The binder, an antibody Fv, covered a patch of strands and loops on a bacterial MaoC-like domain-containing protein. The strands were rich in threonine and arginine, while the loops offered exposed backbone, charged side chains and a small nonpolar ledge.

Target sequence: MDRYWDDLRVGECWTSAPFTVSAEEIVAFGRAYDPQPMHTDPAAAARGRFGGLIASGWHVAALAMRAFVGAKPFGDTPLLGIGVDELRWLKPVRPGDELTVRREVIELKRSESKPDRGMVRTRGTVTDGSGETVMTVEVLTQMPLRPTGP

Starting design: VH: EVQLVQSGAEVKKPGASVKVSCKASGYKLFIMTIHWVRQAPGQGLEWIGGIIIAQDTTKYRQKFQGRVTMTADTSTSTVYMELSSLRSEDTAVYYCARPYMNLYDGLVIDALYVWGQGTLVTVSS VL: DVQVTQSPSSLSASVGDRVTITCRSSQSVKTSGGRILFSWYLHKPGKAPQLLIYEVSNRLSGVPDRFSGSGSGTDFTLTISSLQPEDFATYYCMQRYKMSITFGQGTKVEIK

Predicted complex (target, then binder):
Amino acid sequence: MDRYWDDLRVGECWTSAPFTVSAEEIVAFGRAYDPQPMHTDPAAAARGRFGGLIASGWHVAALAMRAFVGAKPFGDTPLLGIGVDELRWLKPVRPGDELTVRREVIELKRSESKPDRGMVRTRGTVTDGSGETVMTVEVLTQMPLRPTGP
Amino acid sequence: EVQLVQSGAEVKKPGASVKVSCKASGYKLFIMTIHWVRQAPGQGLEWIGGIIIAQDTTKYRQKFQGRVTMTADTSTSTVYMELSSLRSEDTAVYYCARPYMNLYDGLVIDALYVWGQGTLVTVSS
Amino acid sequence: DVQVTQSPSSLSASVGDRVTITCRSSQSVKTSGGRILFSWYLHKPGKAPQLLIYEVSNRLSGVPDRFSGSGSGTDFTLTISSLQPEDFATYYCMQRYKMSITFGQGTKVEIK
């Protein structure tokens, strides 16, 4: 499905199906990208501040992006990530926690200098199975306008 | 420090509606989940439902489905619970409550830790 | 839908007594991560309910060590090892599963 910048509306939202993350996935990501004991070593994590293994915050952000990209709520048109604002990790994510992602379009701005593209700001949230928010973020993305003929 | 402050007591006639407010301070309401619980005279605590503000979703106890509506106004940091078609058995103290999460101090509680002061709703003819 | 049965509905006790309150849920429920979101509350007239114990056995900071919680599966217990004058109140258990919440019927602890 081809969607372009001019097909989006402020207030438009998408919500993922629920998904989980395993202890094995948490350890694998931690070892590769955030090798703190609380993300990689269940025994050390059990003795630590959180009482058990928790996912890296960066892993939670990556999982949210994977859900979004996999569902393609903005269609197949290429999206260029420009940045993120106001990223906050609010609650630990533990093995087997059920997560749900929501993205809402909160701002649309056409490029001032390039007539073929615009910027999309979305507010992303991740909640767990109890309904508590575990992460918030604003994602800034560049998206093309629908092509027009000569 | 998060506090929940509720609107004042209400007296209503059978068949009317009541809308109780719950104002949150300390953190942005957007990230909160707010539950509503009531206690009728001589009765125990009864869960009515809850709202996940960040997901714009509600869950109501089946008994109240169709009579209750929960909404949030993030600009005023206030959650509302509206109960319609009131009956005398709806006379109760109504509480808003939430779980506590503060990673800064390391405390995460998946139980109703923060409670409003309660709002008495009296339904009488 | 989970039902929670609390017993006794009331009891009379003296200061210094050991008090035991039990709750039984109609089914064992855990989060997808295996945690049991079962908690205990104290409620006095004219005041909001007060959390005592969460996740079966975790005592909230500031709650006296005479309060303890235990249990597994469908059976849960609140114990007050030596009742104090301020402990005369109504106690509720609560089970949470996802967004849904179920309270026990309550146990009124009265002075003998």

Numbering is sequential along each chain. Binder residues are marked heavy or light, and all others belong to the target. Every structure and binding effect here came from computation, not measurement.

In the starting model, heavy CDR-H3 lay across Leu90, Lys91 and Pro92, and heavy CDR-H2 met Arg102, Thr125 and Thr127. Both chains held the loop from Gly129 to Thr133, and light CDR-L1 reached Gly96 and Glu98. Each trial was built on and compared with the reference, the best design up to that point.

Trial 1 combined heavy p.Ile31Val + heavy p.Asp110Leu + light p.Gly33Asn, which made the predicted interaction weaker than that of the reference. Previously, heavy Ile31 had rested on Leu90, heavy Asp110 had formed a salt bridge with Lys91, and light Gly33 had shared a backbone hydrogen bond with Gly96. Leucine cannot keep a salt bridge, but the variant could not be placed reliably and no single mutation could be blamed.

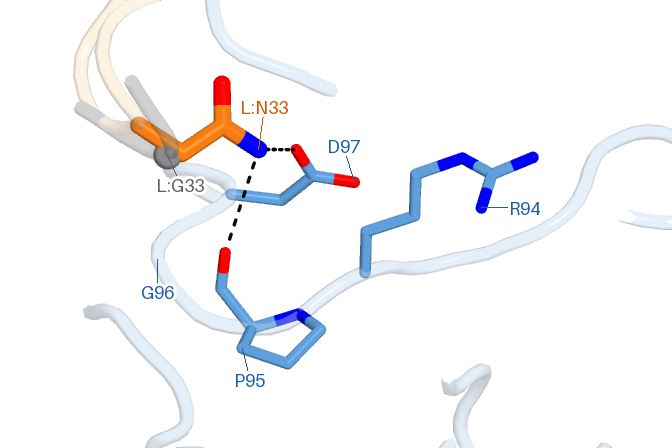
Light p.Gly33Asn near Arg94 to Asp97, with the old side chain gray, the new one orange and target residues blue. These views use one predicted model apiece and draw its polar contacts as dashes; a bond that most other predictions lack is treated as absent in the text.

In trial 2, heavy p.Gly106Glu + heavy p.Asp110Ser + light p.Arg96Tyr was expected to weaken the complex greatly. It removed the binder's charged partners for both Lys91 and Glu132, and added a side chain where heavy Gly106 had grazed Arg49. Lost charge pairing was a plausible cause, although the new contacts were uncertain.

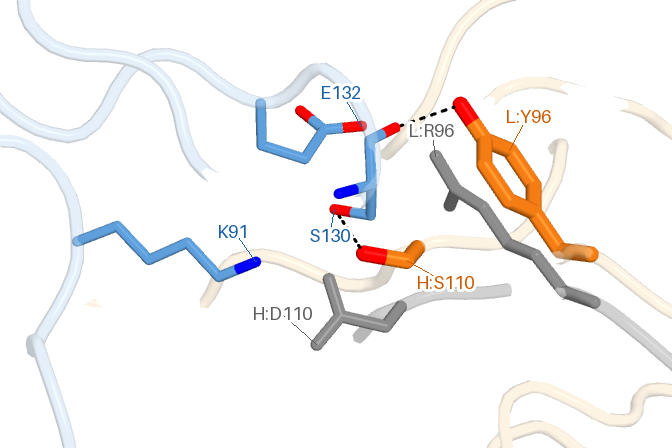
Light p.Arg96Tyr and heavy p.Asp110Ser with Lys91, Ser130 and Glu132.

For trial 3, heavy p.Asp110Pro alone, much weaker binding was computed. No trustworthy arrangement of the complex emerged. Proline lacks the carboxylate that paired with Lys91 and also restricts the backbone, so the penalty may have reflected both a lost salt bridge and a distorted CDR-H3.

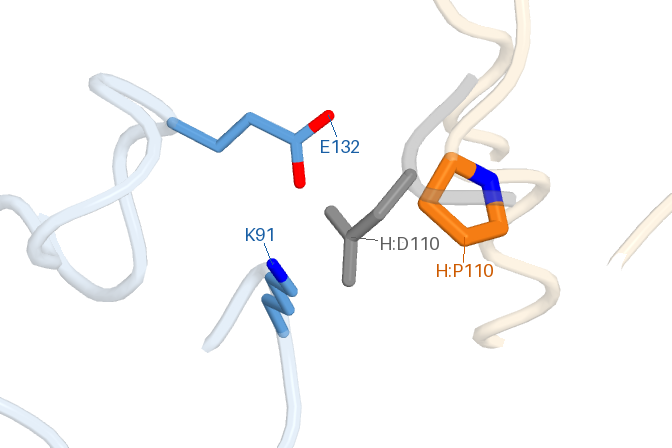
Heavy p.Asp110Pro beside Lys91 and Glu132.

Trial 4 compared heavy p.Ile31Tyr + heavy p.Gly106Trp + light p.Gly33Glu with the reference, and the better predicted binder was the reference. The mutations added bulk at sites near Leu90, Arg49 and Gly96, respectively. Replacing loop glycines can cause crowding or strain, but without a dependable model the effects could not be separated.

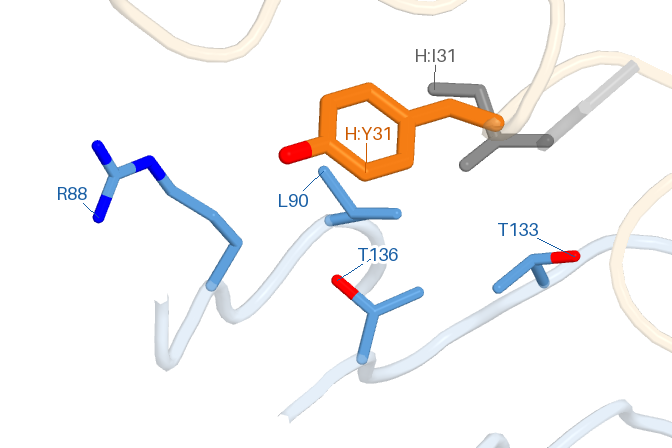
Heavy p.Ile31Tyr among Arg88, Leu90, Thr133 and Thr136.

Relative to the reference, heavy p.Thr33Val + heavy p.Asp56Gly + light p.Leu60Ala made the modelled interaction weaker in trial 5. Heavy Thr33 had hydrogen-bonded to the Gly131 backbone, whereas heavy Asp56 had only brushed Arg102 and light Leu60 had made no lasting contact. Valine resembles threonine in shape but lacks its hydroxyl. That suggested a cause, though the variant's geometry was unresolved and the mutation was not tested alone.

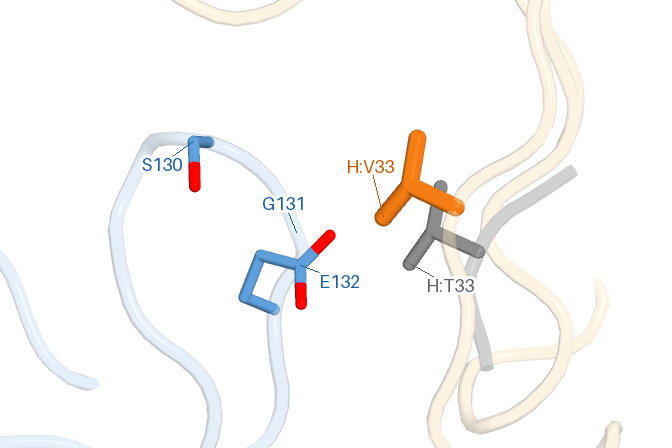
Heavy p.Thr33Val next to Ser130, Gly131 and Glu132.

In trial 6, light p.Ser32Pro was expected to strengthen the complex. The serine had hydrogen-bonded to the backbone of Gly96 and Glu98, while proline merely skimmed the stretch from Pro95 to Glu98. These contacts did not explain the gain; proline may have held CDR-L1 in a suitable shape. The variant became the reference.

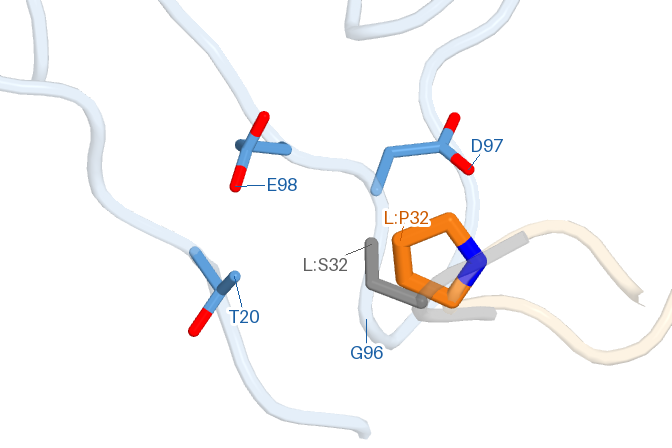
Light p.Ser32Pro facing Gly96, Asp97 and Glu98.

The computed result of trial 7, heavy p.Gln55Tyr, was far weaker binding. In the reference, this CDR-H2 glutamine lay against Arg102 and hydrogen-bonded to Thr125, Thr127 and the Thr100 backbone. A rigid aromatic ring probably fitted poorly where a slender, flexible chain had been, though its position could not be established.

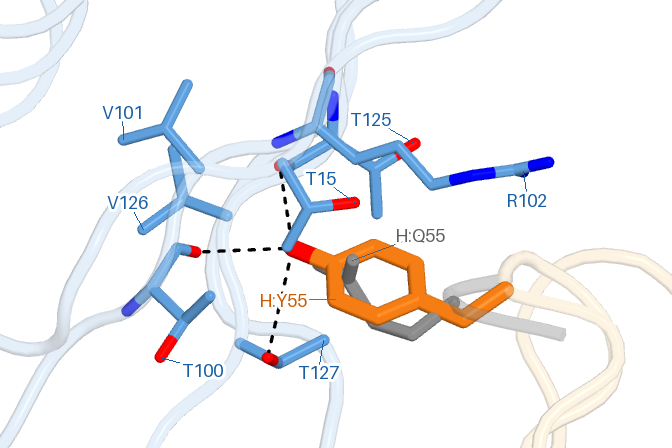
Heavy p.Gln55Tyr with the strands bearing Thr100, Arg102, Thr125 and Thr127.

Between the reference and light p.Leu37Ser in trial 8, the prediction favored the reference. The CDR-L1 leucine had made only glancing contact with Ser130, and serine made no steady contact at all. Elsewhere, the salt bridges from heavy Asp110 to Lys91 and from light Arg96 to Glu132 disappeared, and new contacts with Arg49, Arg94 and Ser130 apparently did not compensate. The leucine may have helped position neighboring binder side chains.

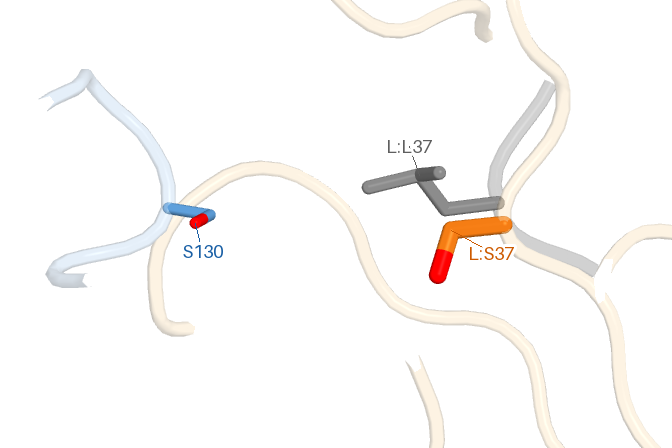
Light p.Leu37Ser near Ser130.

Trial 9, light p.Lys98Ser, weakened the predicted interaction relative to the reference. This CDR-L3 lysine had sat at the fringe of Glu98, Gly129 and Ser130. Such faint contacts explained little, and the variant had no reliable structure, but longer-range attraction to Glu98 might have been lost.

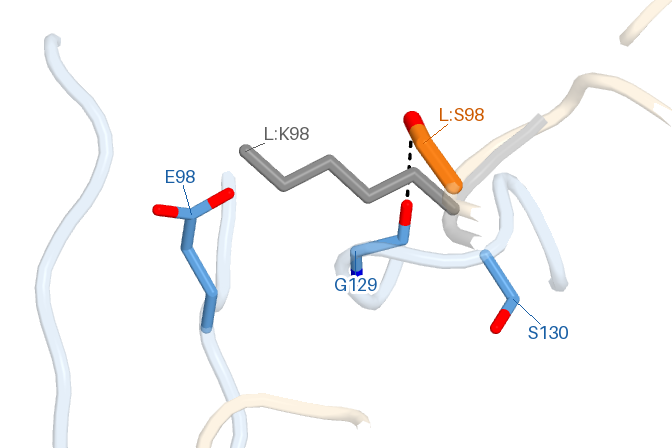
Light p.Lys98Ser alongside Glu98, Gly129 and Ser130.

In trial 10, light p.Pro32Val was expected to loosen the complex. Proline had touched Pro95 to Glu98 only lightly, and where valine would sit remained unclear. Valine is similar in size and also nonpolar, which suggested that proline's backbone constraint mattered more than its greasy surface.

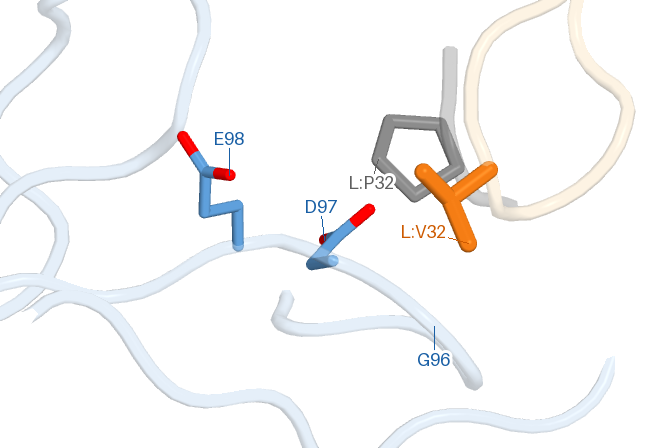
Light p.Pro32Val opposite Gly96, Asp97 and Glu98.

Computation for heavy p.Ala54Gln, trial 11, gave much weaker binding. The alanine had nestled against Thr125 while its backbone hydrogen-bonded to Arg102. So close an approach probably left too little room for glutamine, although no credible model was available to confirm a clash.

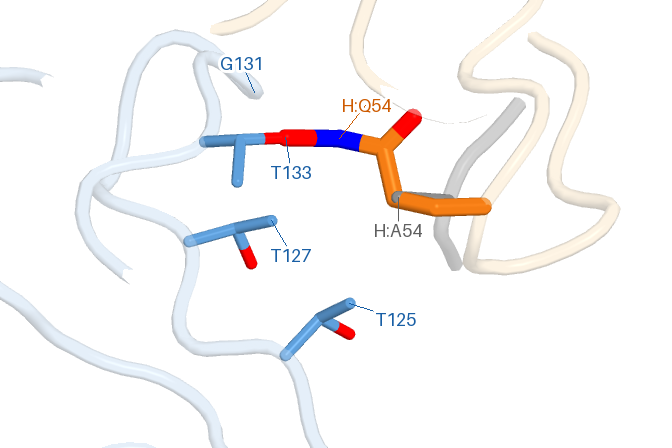
Heavy p.Ala54Gln with Thr125, Thr127, Gly131 and Thr133.

Of the reference and the heavy p.Met101Gly variant in trial 12, neither was clearly the better predicted binder. Methionine had leaned on Lys91, whereas glycine just reached Leu90. Meanwhile, heavy Leu103 gained contact with Phe50 and light Lys98 formed a salt bridge with Glu98, possibly offsetting the loss. The reference kept its methionine.

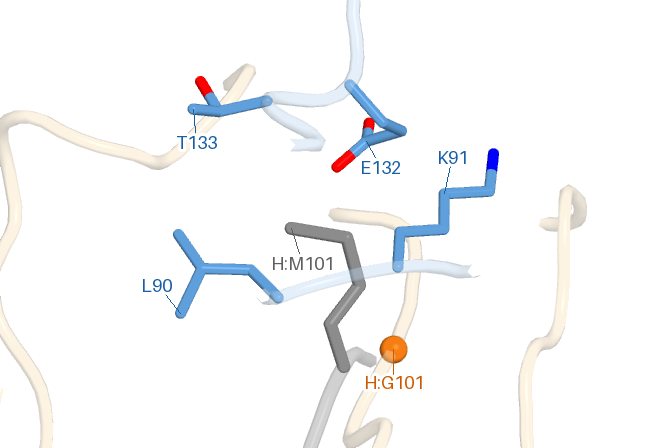
Heavy p.Met101Gly amid Leu90, Lys91, Glu132 and Thr133.

In trial 13, heavy p.Val108Thr left the modelled interaction about as strong as that of the reference. Valine had covered Lys91 and Pro92, and the similarly shaped but more polar threonine retained only Lys91. Heavy Asp105 gained a backbone hydrogen bond to Arg49, while heavy Gln55 lost its bond to Thr125 and heavy Met101 its contact with Lys91. The changes seemed roughly to balance, and the mutation was not kept.

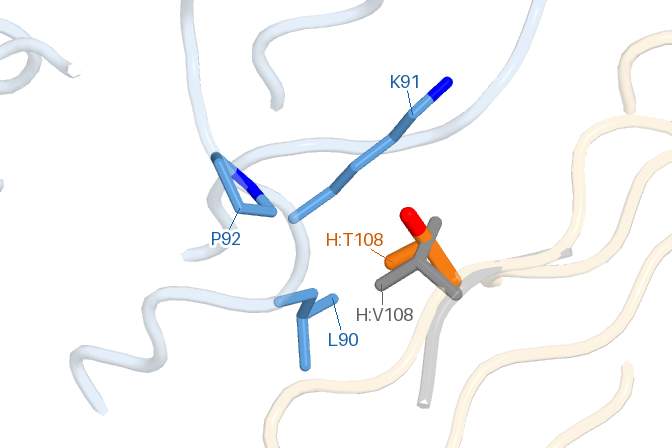
Heavy p.Val108Thr by Leu90, Lys91 and Pro92.

Trial 14 applied heavy p.Ile31Tyr alone, which was expected to strengthen the complex greatly. Isoleucine had touched Leu90 and made a backbone hydrogen bond to Thr133. Tyrosine gave up that bond but spread across Arg88, Leu90 and Thr136, so its broad ring probably covered this surface better. By inference, the setback in trial 4 arose from the accompanying glycine replacements, though the background also differed at light position 32. This variant became the reference.

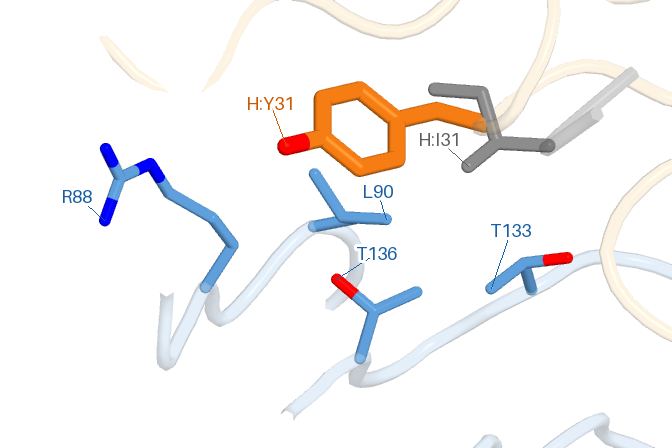
Heavy p.Ile31Tyr with Arg88, Leu90, Thr133 and Thr136.

For heavy p.Ala54Ser + heavy p.Gln55Met + heavy p.Pro99Val in trial 15, tighter binding was computed. Heavy Ser54 stayed against Thr125 and hydrogen-bonded to Thr133, replacing the alanine's backbone bond to Arg102. Heavy Met55 traded glutamine's hydrogen bonds for packing along Thr100, Arg102, Thr125 and Thr127, and heavy Val99 met Glu132 as proline had. Heavy Tyr31 lost contact with Arg88 and heavy Tyr104 its backbone bond to Arg49, but heavy Asp110 no longer sat near the like-charged Asp128. Methionine plausibly suited the threonine methyl groups and arginine's aliphatic stem, although credit belonged to the whole set, which was carried forward.

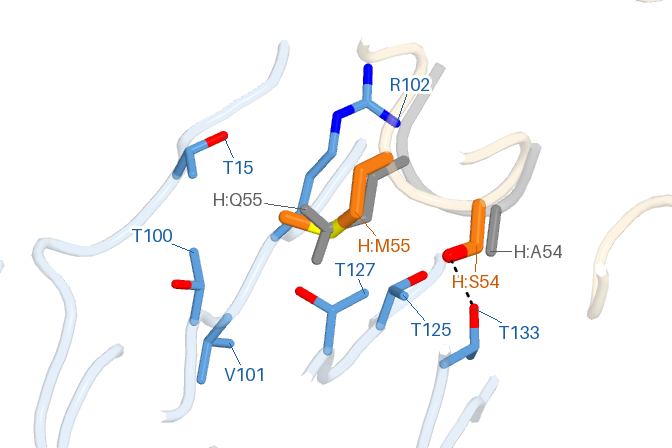
Heavy p.Gln55Met and heavy p.Ala54Ser with Thr100, Arg102, Thr125, Thr127 and Thr133.

Trial 16 set heavy p.Tyr31Asp + heavy p.Tyr104Arg + light p.Pro32Leu against the reference, which was by far the better predicted binder. Heavy Asp31 kept Leu90 and regained the backbone bond to Thr133, but did not cover Thr136. Heavy position 104 made no stable contact either way, light Leu32 settled against Glu98, and heavy Met55 slipped off Thr125. Removing the tyrosine and proline favored in trials 14 and 6 probably contributed, in unknown proportions.

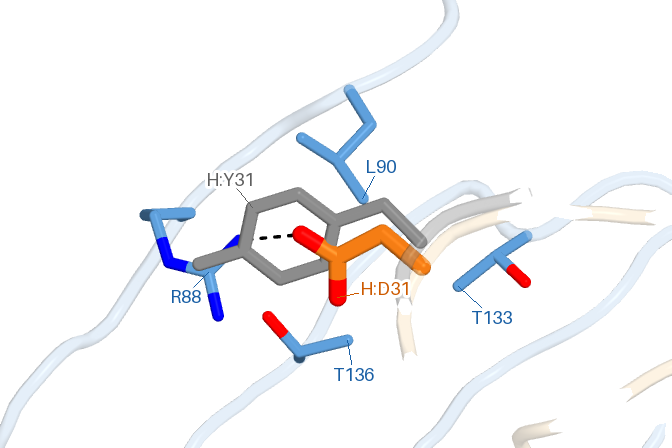
Heavy p.Tyr31Asp near Arg88, Leu90, Thr133 and Thr136.

In trial 17, heavy p.Val99Pro + heavy p.Met101Arg + light p.Pro32Ser made the predicted interaction far weaker than that of the reference. Heavy Arg101 left Lys91 for Leu90, a salt bridge with Glu132 and a hydrogen bond to the Thr133 backbone. Light Ser32 recovered its bonds to Gly96 and Glu98, and heavy Pro99 still met Glu132, but heavy Leu103 lost Pro92. The added polar contacts may not have repaid the cost of shedding water, losing packing and freeing CDR-L1.

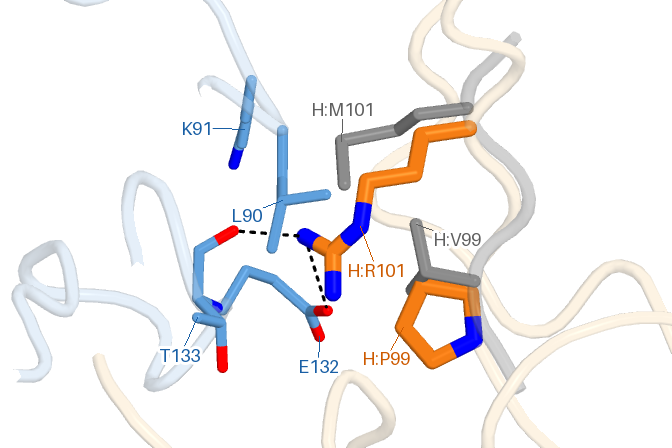
Heavy p.Met101Arg and heavy p.Val99Pro with Leu90, Lys91, Glu132 and Thr133.

The best design overall was that of trial 15, carrying heavy p.Ile31Tyr + heavy p.Ala54Ser + heavy p.Gln55Met + heavy p.Pro99Val + light p.Ser32Pro. It was predicted to bind far better than the start, with a confidently modelled interface.

Final design: VH: EVQLVQSGAEVKKPGASVKVSCKASGYKLFYMTIHWVRQAPGQGLEWIGGIIISMDTTKYRQKFQGRVTMTADTSTSTVYMELSSLRSEDTAVYYCARVYMNLYDGLVIDALYVWGQGTLVTVSS VL: DVQVTQSPSSLSASVGDRVTITCRSSQSVKTPGGRILFSWYLHKPGKAPQLLIYEVSNRLSGVPDRFSGSGSGTDFTLTISSLQPEDFATYYCMQRYKMSITFGQGTKVEIK

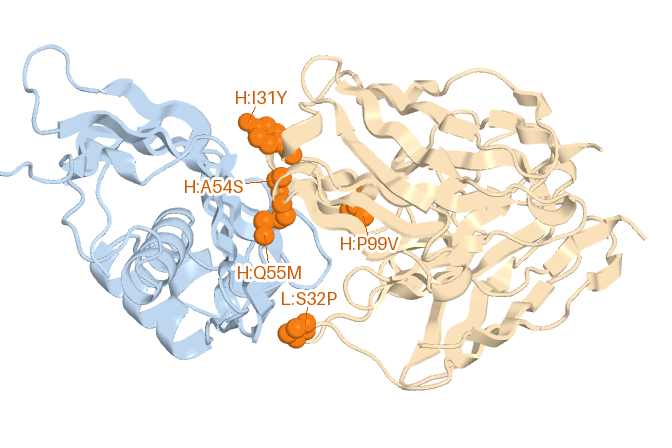
The whole final complex, with the target pale blue, the binder pale orange and side chains that differ from the start as orange spheres.

For this target, the predictions favored an aromatic side chain at heavy position 31, over Leu90 and Thr136, and proline at light position 32, each supported by a single mutation. As a group, they also favored a small serine at heavy 54, a flexible methionine at heavy 55 across the threonine-rich strands, and valine at heavy 99. The preferred model paired heavy Asp110 with Lys91 and light Arg96 with Glu132, held the Gly131 backbone through heavy Thr33, and covered the ledge around Pro92 with nonpolar heavy Leu103 and heavy Val108. Light Leu37 and light Lys98 appeared worth keeping despite little direct contact, whereas heavy 101 tolerated glycine and heavy 108 threonine.

The predictions disfavored glutamine at heavy 54, tyrosine at heavy 55, and every variant that removed heavy Asp110. Replacing heavy Gly106 or light Gly33 also fared poorly, though only combinations were tested. Overall, they favored close fit and retained charge pairs over simply adding hydrogen bonds.